Student: What surface does this nanobody cover on its target, a mitochondrial transcription termination factor family protein from Gossypium?

The target sequence is: MNVLRGIGVPESNILLLLNRQPRSLLYNPVRLKEIVEKAERMGFDPSTKMFLSVVIALKSMTKSTLEKKFDVYRRWGWSEQEIHEAFRRHPLCMTVSEDKVMAIMDFLVKKMGYSSTLIAKQPSILWKSFRKNIVPRALFARELLSQGLVNDLKLSVLFDTSEKDVC

The starting binder is: QVQLQESGGGLVQPGGSLRLSCAASGFPISSRPMYWVRQAPEKGLEWVSTINLDPSDIYYKESVKGRFTVSRDNAKNTLYLQMNSLKPEDAAQYYCATFELTEDLTLRAYRGQGTQVTVSS

The two are predicted to dock like this:
């Protein structure tokens, strides 16, 4: 608790964290300090609710789990800078399971031919339902484009994503 | 610049065969899915076949399955459509196509000029 107050986390946000998370995280001050320090090094403002999202995203990860999460993006050719920028903008989107990332990226890159590193510019796509959103909407776009009904489609409109998505 | 140029069309009798070619430039043909589409007179474009990055991942319109075979030669950067057992309803202008996700996150379609397939009744 003193770690969160010491960096300027508002009391209301401390209470929100306590109400939403198991107290076992809060009983391990060494781990909590490590998570908080990592979030600060990544440039997150402790006074914001986004900081809580980052703390929550990081608390469920060991060091090896975090490296494994990021390894899936490296496998798809994202640079370290692209991964860090995607996480900085959409931290909870980057906590999606490796299986879901693989399914969405395999479909969009291998089946639909989208550029992998351009998808890194809108990582909230990885939060969308594979079966209910990604697959049917990508196939619909292919139909419209191949039939000449449209000449282009914005990705954000197609998948109903926004730069402001918190995830 | 993405450029696509189709060739190999012509006049053929019902039951005959043709092999269409699509020469691609400006991108490796292995880096994207490639499509064959066709347009009969006074009709819209109709999807015919897809070949994905994985060369075993190939799809056909139901009416051409078993008669048409799509393939590509990555070294020549060329897409092919082998058309066998041609029917009068296959007569159309045939185009190869691809799609690109641009840097502004827009999907954009590209097609060549097409090649005419005519099947005499």

Tutor: It covers a mostly helical surface rich in leucines and lysines, plus a short strand. The binder's CDR3 loop forms backbone hydrogen bonds along target N151 to L155, while CDR1 and CDR2 meet target K110 to G113. Numbering is sequential along each chain, with no antibody scheme. All structures and outcomes here are computed predictions, and real binding may differ.

Student: The start is our running best. One variant combines L53G and L107A. Binder L53 touches target K110, and L107 rests on target Y114 and L155. Is this a weaker or stronger partner?

Tutor: Far weaker, by prediction, with no reliable placement on the target. Trimming both leucines probably removes useful nonpolar packing, though their effects can't be separated. We keep the start.

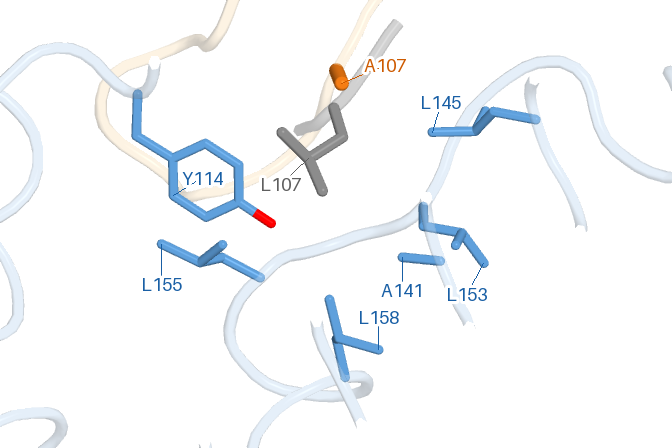
L107A near target Y114, L145 and L155, with the old side chain gray, the new one orange and target residues blue. In every panel, a dashed line is a polar contact in that particular model; a bond that most other predictions lack is treated as absent in the text.

Student: What is your verdict on L53I with F99V? Binder L53 meets target K110, and F99 lies against target R142, L145 and S146.

Tutor: Favourable: predicted binding goes up, and this becomes the running best. I53 reaches target K111 as well as K110, while V99 retains only target L145. The added CDR2 packing may help, but the contacts don't clearly explain the gain.

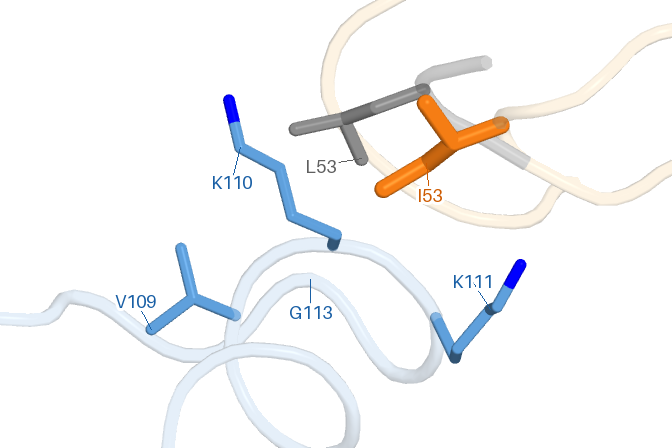
L53I beside target K110, K111 and G113.

Student: Take R32K, T50N, L101V and L105I. Binder R32 grazes target G113, T50 has no lasting contact, and L101 and L105 together cover target Y114, L118, K121 and L155. Is binding raised, lowered or preserved?

Tutor: Sharply lowered in the prediction, which finds no dependable complex. Valine is shorter than leucine and isoleucine branches nearer the backbone, so both may fit this hydrophobic patch poorly.

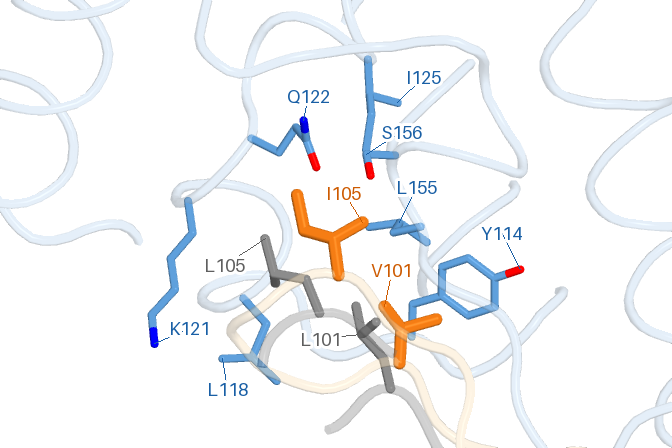
L105I and L101V near target Y114, L118, K121 and L155.

Student: Do E103Y and A109V cost us anything? Binder E103 brushes target L118 and K121, while A109 touches target L145 and bonds through its backbone to target N151.

Tutor: Yes, much of the predicted binding is lost, and the new contacts are uncertain. A branched valine might disturb the backbone pairing, or removing glutamate might forfeit attraction to the nearby lysine.

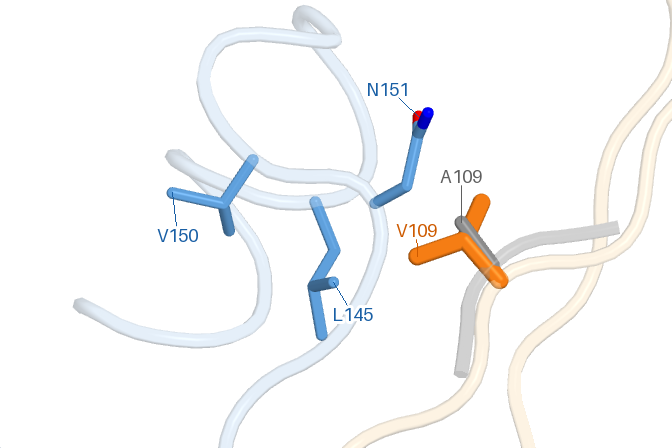
A109V beside target L145, V150 and N151.

Student: Does V99F with L105G improve binding? Binder V99 touches target L145, and L105 leans on target L118 and K121 while pairing backbones with target L155.

Tutor: No, modelled binding is far worse, with no clear placement. Phenylalanine at 99 is workable in the start, so suspicion falls on the glycine, which removes a side chain and may loosen the loop.

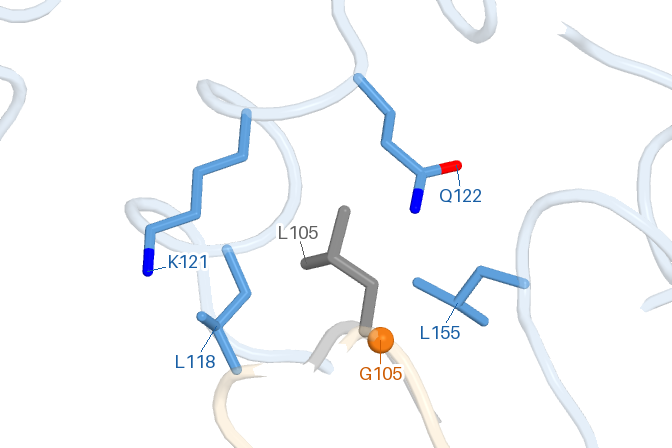
L105G near target L118, K121, Q122 and L155.

Student: Is the variant with Y35F and T50A a weaker or stronger partner? In CDR1, Y35 meets target R142 and S146, whereas T50 in CDR2 has no steady partner.

Tutor: Much weaker, the prediction suggests, and its position is unresolved. Each mutation removes a hydroxyl, but neither old residue shows a hydrogen bond to the target, so the contacts leave this unexplained.

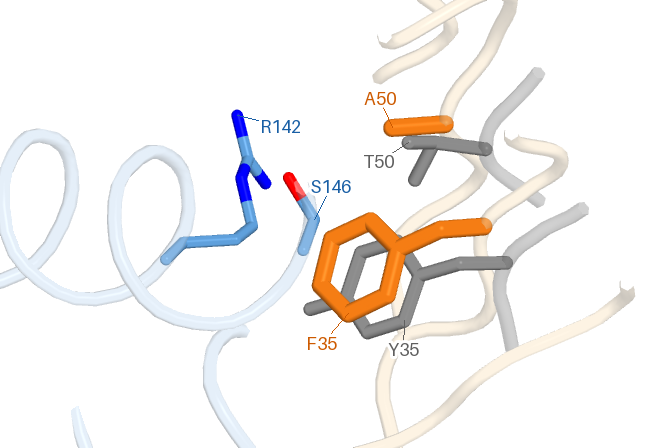
Y35F and T50A with target R142 and S146.

Student: How would you judge T50V, D104F, L105V and L107E? Binder T50 lacks stable contacts, D104 skims target K154, and the two leucines cover target Y114, L118, K121 and L155.

Tutor: Unfavourable: expected binding drops steeply, and no convincing complex forms. Glutamate at 107 would put a charge against nonpolar side chains, a likely penalty, although the other mutations may contribute.

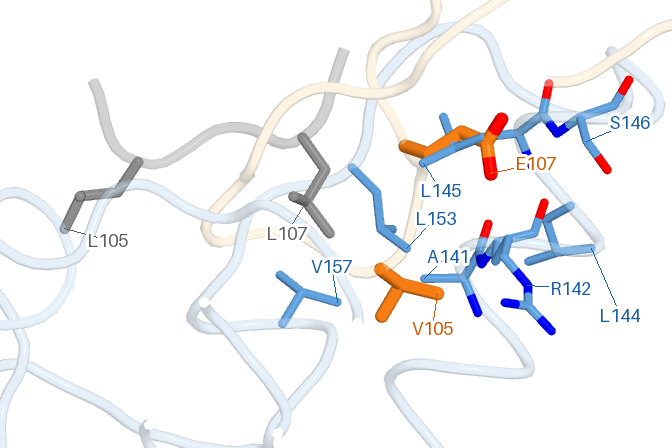
L107E and L105V with target R142, L145 and L153.

Student: Consider N52W, D104Y, R108N and A109M. Binder N52 hydrogen-bonds to target R142, D104 grazes target K154, R108 touches target D152, and A109 meets target L145 and N151. Does binding rise, fall or hold?

Tutor: It is predicted to fall a long way, leaving no trustworthy contacts. Plausibly, tryptophan cannot replace asparagine's hydrogen bond, and losing arginine removes a helpful charge beside the target's aspartate.

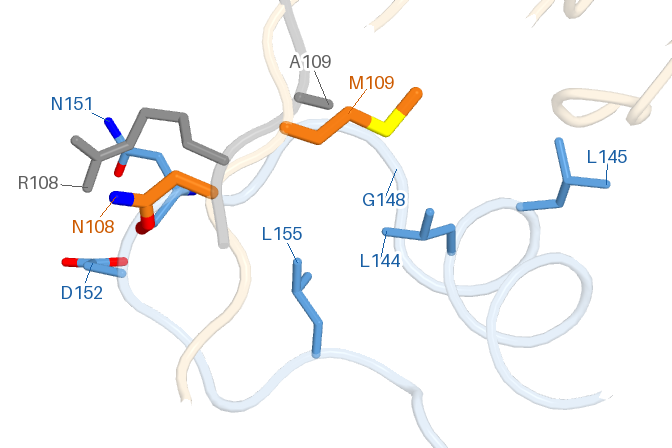
A109M and R108N near target L145, N151 and D152.

Student: Is there a price for L101R with L105G? Binder L101 sits on target Y114, L118 and L155, and L105 on target L118 and K121.

Tutor: Yes, a heavy one in computed binding, and the binder finds no definite seat. One leucine becomes charged and the other loses its side chain, probably leaving the patch around target L118 poorly covered.

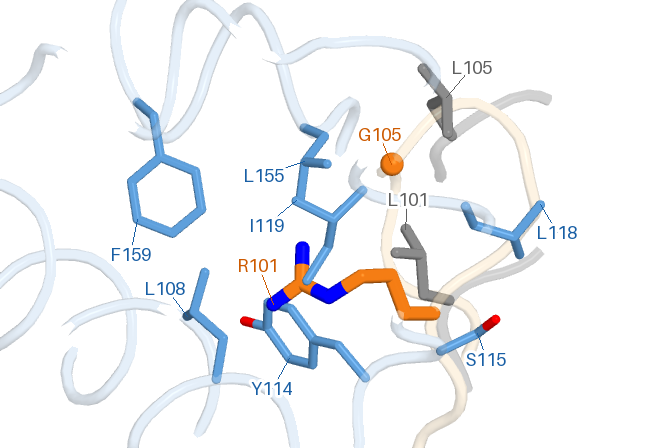
L105G and L101R near target Y114, L118 and L155.

Student: Do L107F and A109V improve binding? Binder L107 contacts target Y114 and L155, A109 contacts target L145, and both pair with the target's backbone.

Tutor: No, predicted binding is much worse, and the arrangement is uncertain. Both stay hydrophobic, so shape may be the trouble. A109V appears in another losing variant too, but never alone.

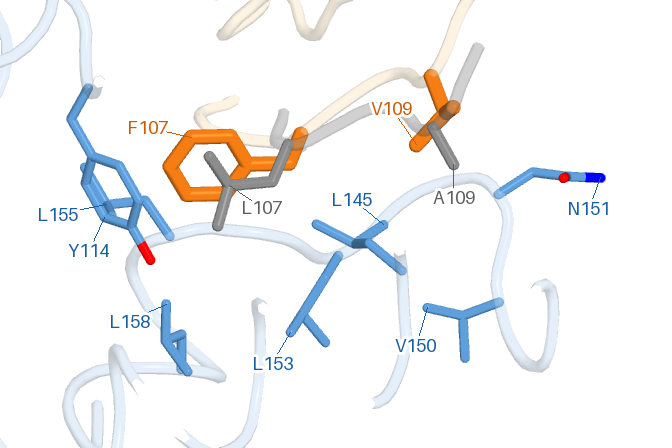
L107F and A109V among target Y114, L145, N151 and L155.

Student: Binder T106 lies against target D152, and A109 against target L145. Do T106E and A109W make a stronger or weaker partner?

Tutor: A far weaker one, as modelled, without a credible bound position. Glutamate could repel the target's aspartate, and tryptophan's rigid rings may be hard to accommodate beside the paired backbones.

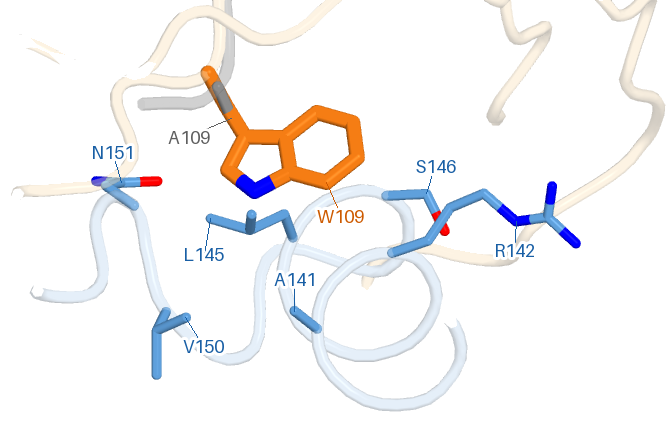
A109W near target L145, V150 and N151.

Student: What verdict goes to Y35T with T106K? Binder Y35 rests on target R142 and S146, and T106 on target D152.

Tutor: Unfavourable, with a large predicted loss and no settled interface. Lysine might attract the aspartate, but any such benefit is hidden here, perhaps because threonine cannot fill the space of the ring at 35.

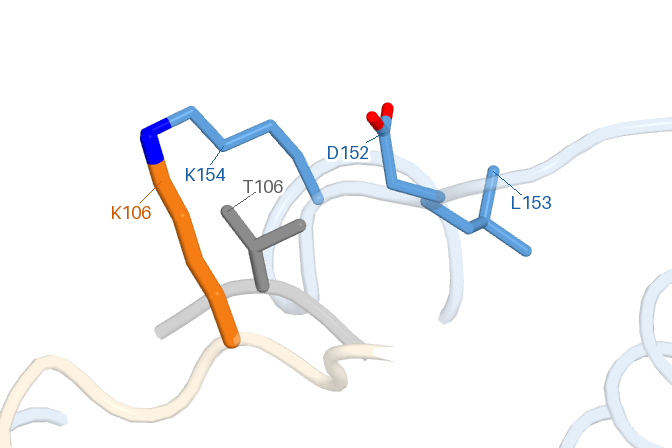
T106K beside target D152, L153 and K154.

Student: Do L105K and L107I raise, lower or preserve binding? Binder L105 touches target L118 and K121, and L107 touches target Y114 and L155.

Tutor: They are expected to lower it greatly, and no reliable contacts emerge. The new lysine would face target K121, inviting repulsion, while isoleucine changes the packing shape. The running best remains the start with L53I and F99V.

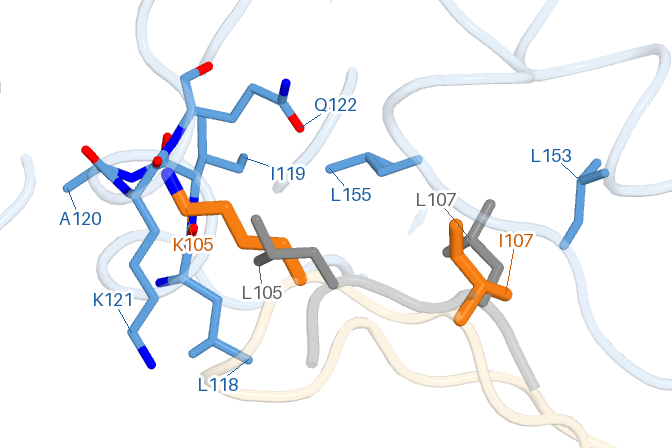
L107I and L105K near target L118, K121 and L155.

Student: Do Y35F, N52T, I53L and A109R cost us anything? Binder Y35 meets target R142 and S146, N52 hydrogen-bonds to target R142, I53 touches target K110 and K111, and A109 touches target L145.

Tutor: No, the variant gains predicted binding and becomes the running best. The binder shifts, putting F35 on target L139 and A141, and T52 on target K111. L53 spans target K110 to G113, with a backbone bond to K111. R109 lies on target L149 and V150 and keeps the backbone bond to target N151.

In the binder's framework, L45 gains target L145, which V99 loses, and W47 meets target F140 and the backbone of L139. No single mutation can take the credit. Still, 35 evidently can do without its hydroxyl, and size alone cannot explain the losses involving 109. Perhaps flexible arginine can lie along the surface with its charge exposed.

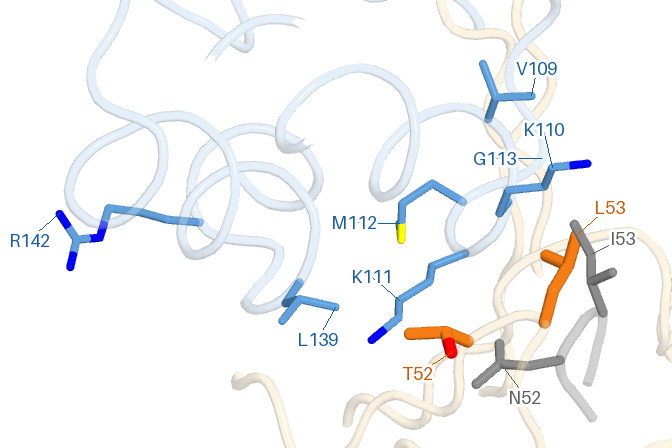
I53L and N52T with target K110, K111, M112, G113 and R142.

Student: Do R32Q and V99F improve on that? Binder R32 now has no consistent contact, and V99 touches target L144.

Tutor: Yes, computed binding improves, and both mutations join the running best. The binder shifts again: F99 nestles against target Y114, R142 and L145, while Q32 only brushes target G113. Binder P33 and F35 gain target R142, F35 also gains target S146, and the new framework contacts disappear.

The ring plausibly fills this space better than valine. Yet the opposite mutation is part of an earlier gain, so its value may depend on its neighbours, and R32Q could matter too.

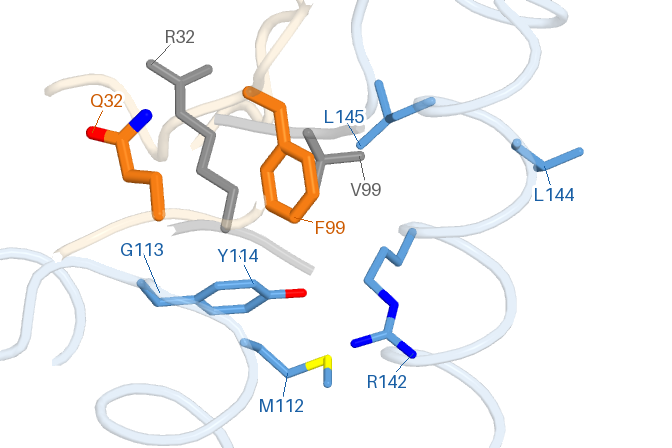
V99F and R32Q near target G113, Y114, R142 and L145.

Student: Is a variant with P33F, L53E, L107F and R109T weaker or stronger? Binder P33 touches target M112 and R142, L53 touches target K110 and G113, and L107 touches target Y114, L145 and L155. R109 lies along target L145, G148 and N151, hydrogen-bonding to the backbones of L145 and N151.

Tutor: Far weaker, in the prediction, with no secure placement. Threonine probably lacks arginine's reach, and the two rings may crowd existing contacts. Any attraction between glutamate and target K110 fails to compensate.

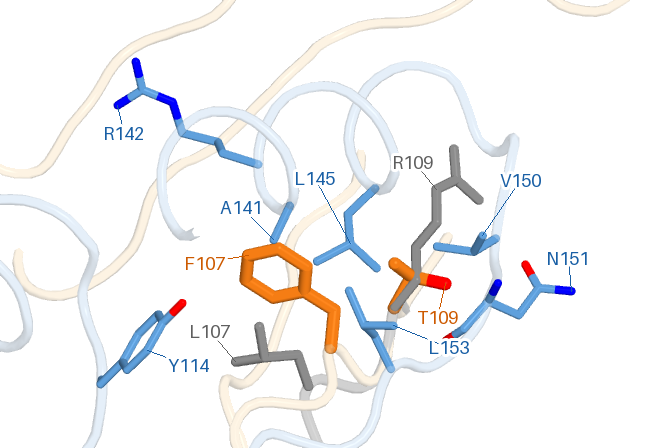
L107F and R109T near target Y114, L145 and N151.

Student: And your verdict on P33L with T52W? Binder P33 sits against target M112 and R142, and T52 only skims that arginine.

Tutor: Unfavourable: modelled binding falls sharply, and the complex is poorly defined. Both replacements are larger and may crowd target R142, while losing proline could also relax CDR1. Neither is kept.

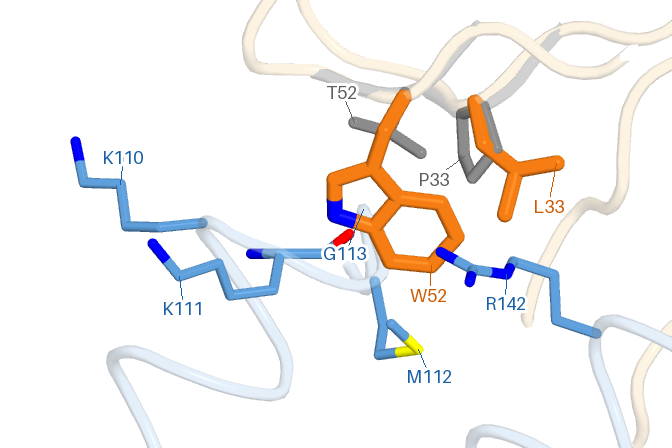
T52W and P33L near target K111, M112 and R142.

Student: Which design ranks best overall?

Tutor: The one carrying R32Q, Y35F, N52T and A109R, with L53 and F99 back as they begin. It ranks far above the start, and its interface is predicted with confidence.

Its sequence is: QVQLQESGGGLVQPGGSLRLSCAASGFPISSQPMFWVRQAPEKGLEWVSTITLDPSDIYYKESVKGRFTVSRDNAKNTLYLQMNSLKPEDAAQYYCATFELTEDLTLRRYRGQGTQVTVSS

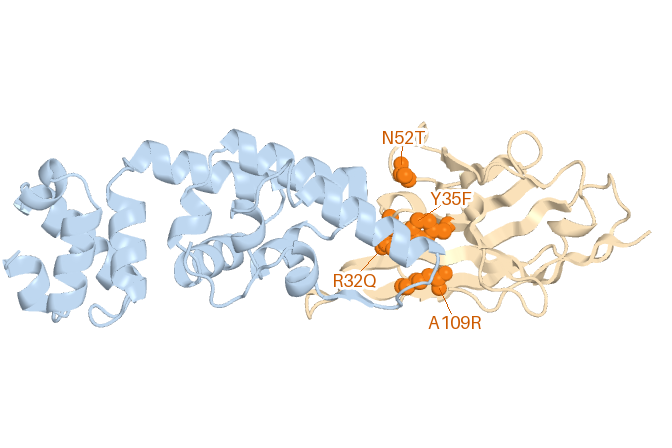
The whole final complex, with the target pale blue, the binder pale orange and side chains that differ from the start as orange spheres.

Student: So what does this target want from a binder?

Tutor: The predictions favour leucines at binder 101, 105 and 107, covering the hydrophobic surface around target Y114, L118 and L155. They also favour backbone pairing from binder 105, 107 and 109 to target L155, L153 and N151, respectively, with arginine at 109 also bonding to the backbone of target L145. Around target R142, they favour aromatic rings at binder 35 and 99, proline at 33 and a small polar residue at 52. Beside target K110, leucine or isoleucine suits binder 53.

They disfavour variants that shorten, reshape or charge those CDR3 leucines, remove the ring at 35, charge 106, or put bulky residues at 33 or 52. Since every variant combines mutations, these preferences are inferences about each position within its surroundings.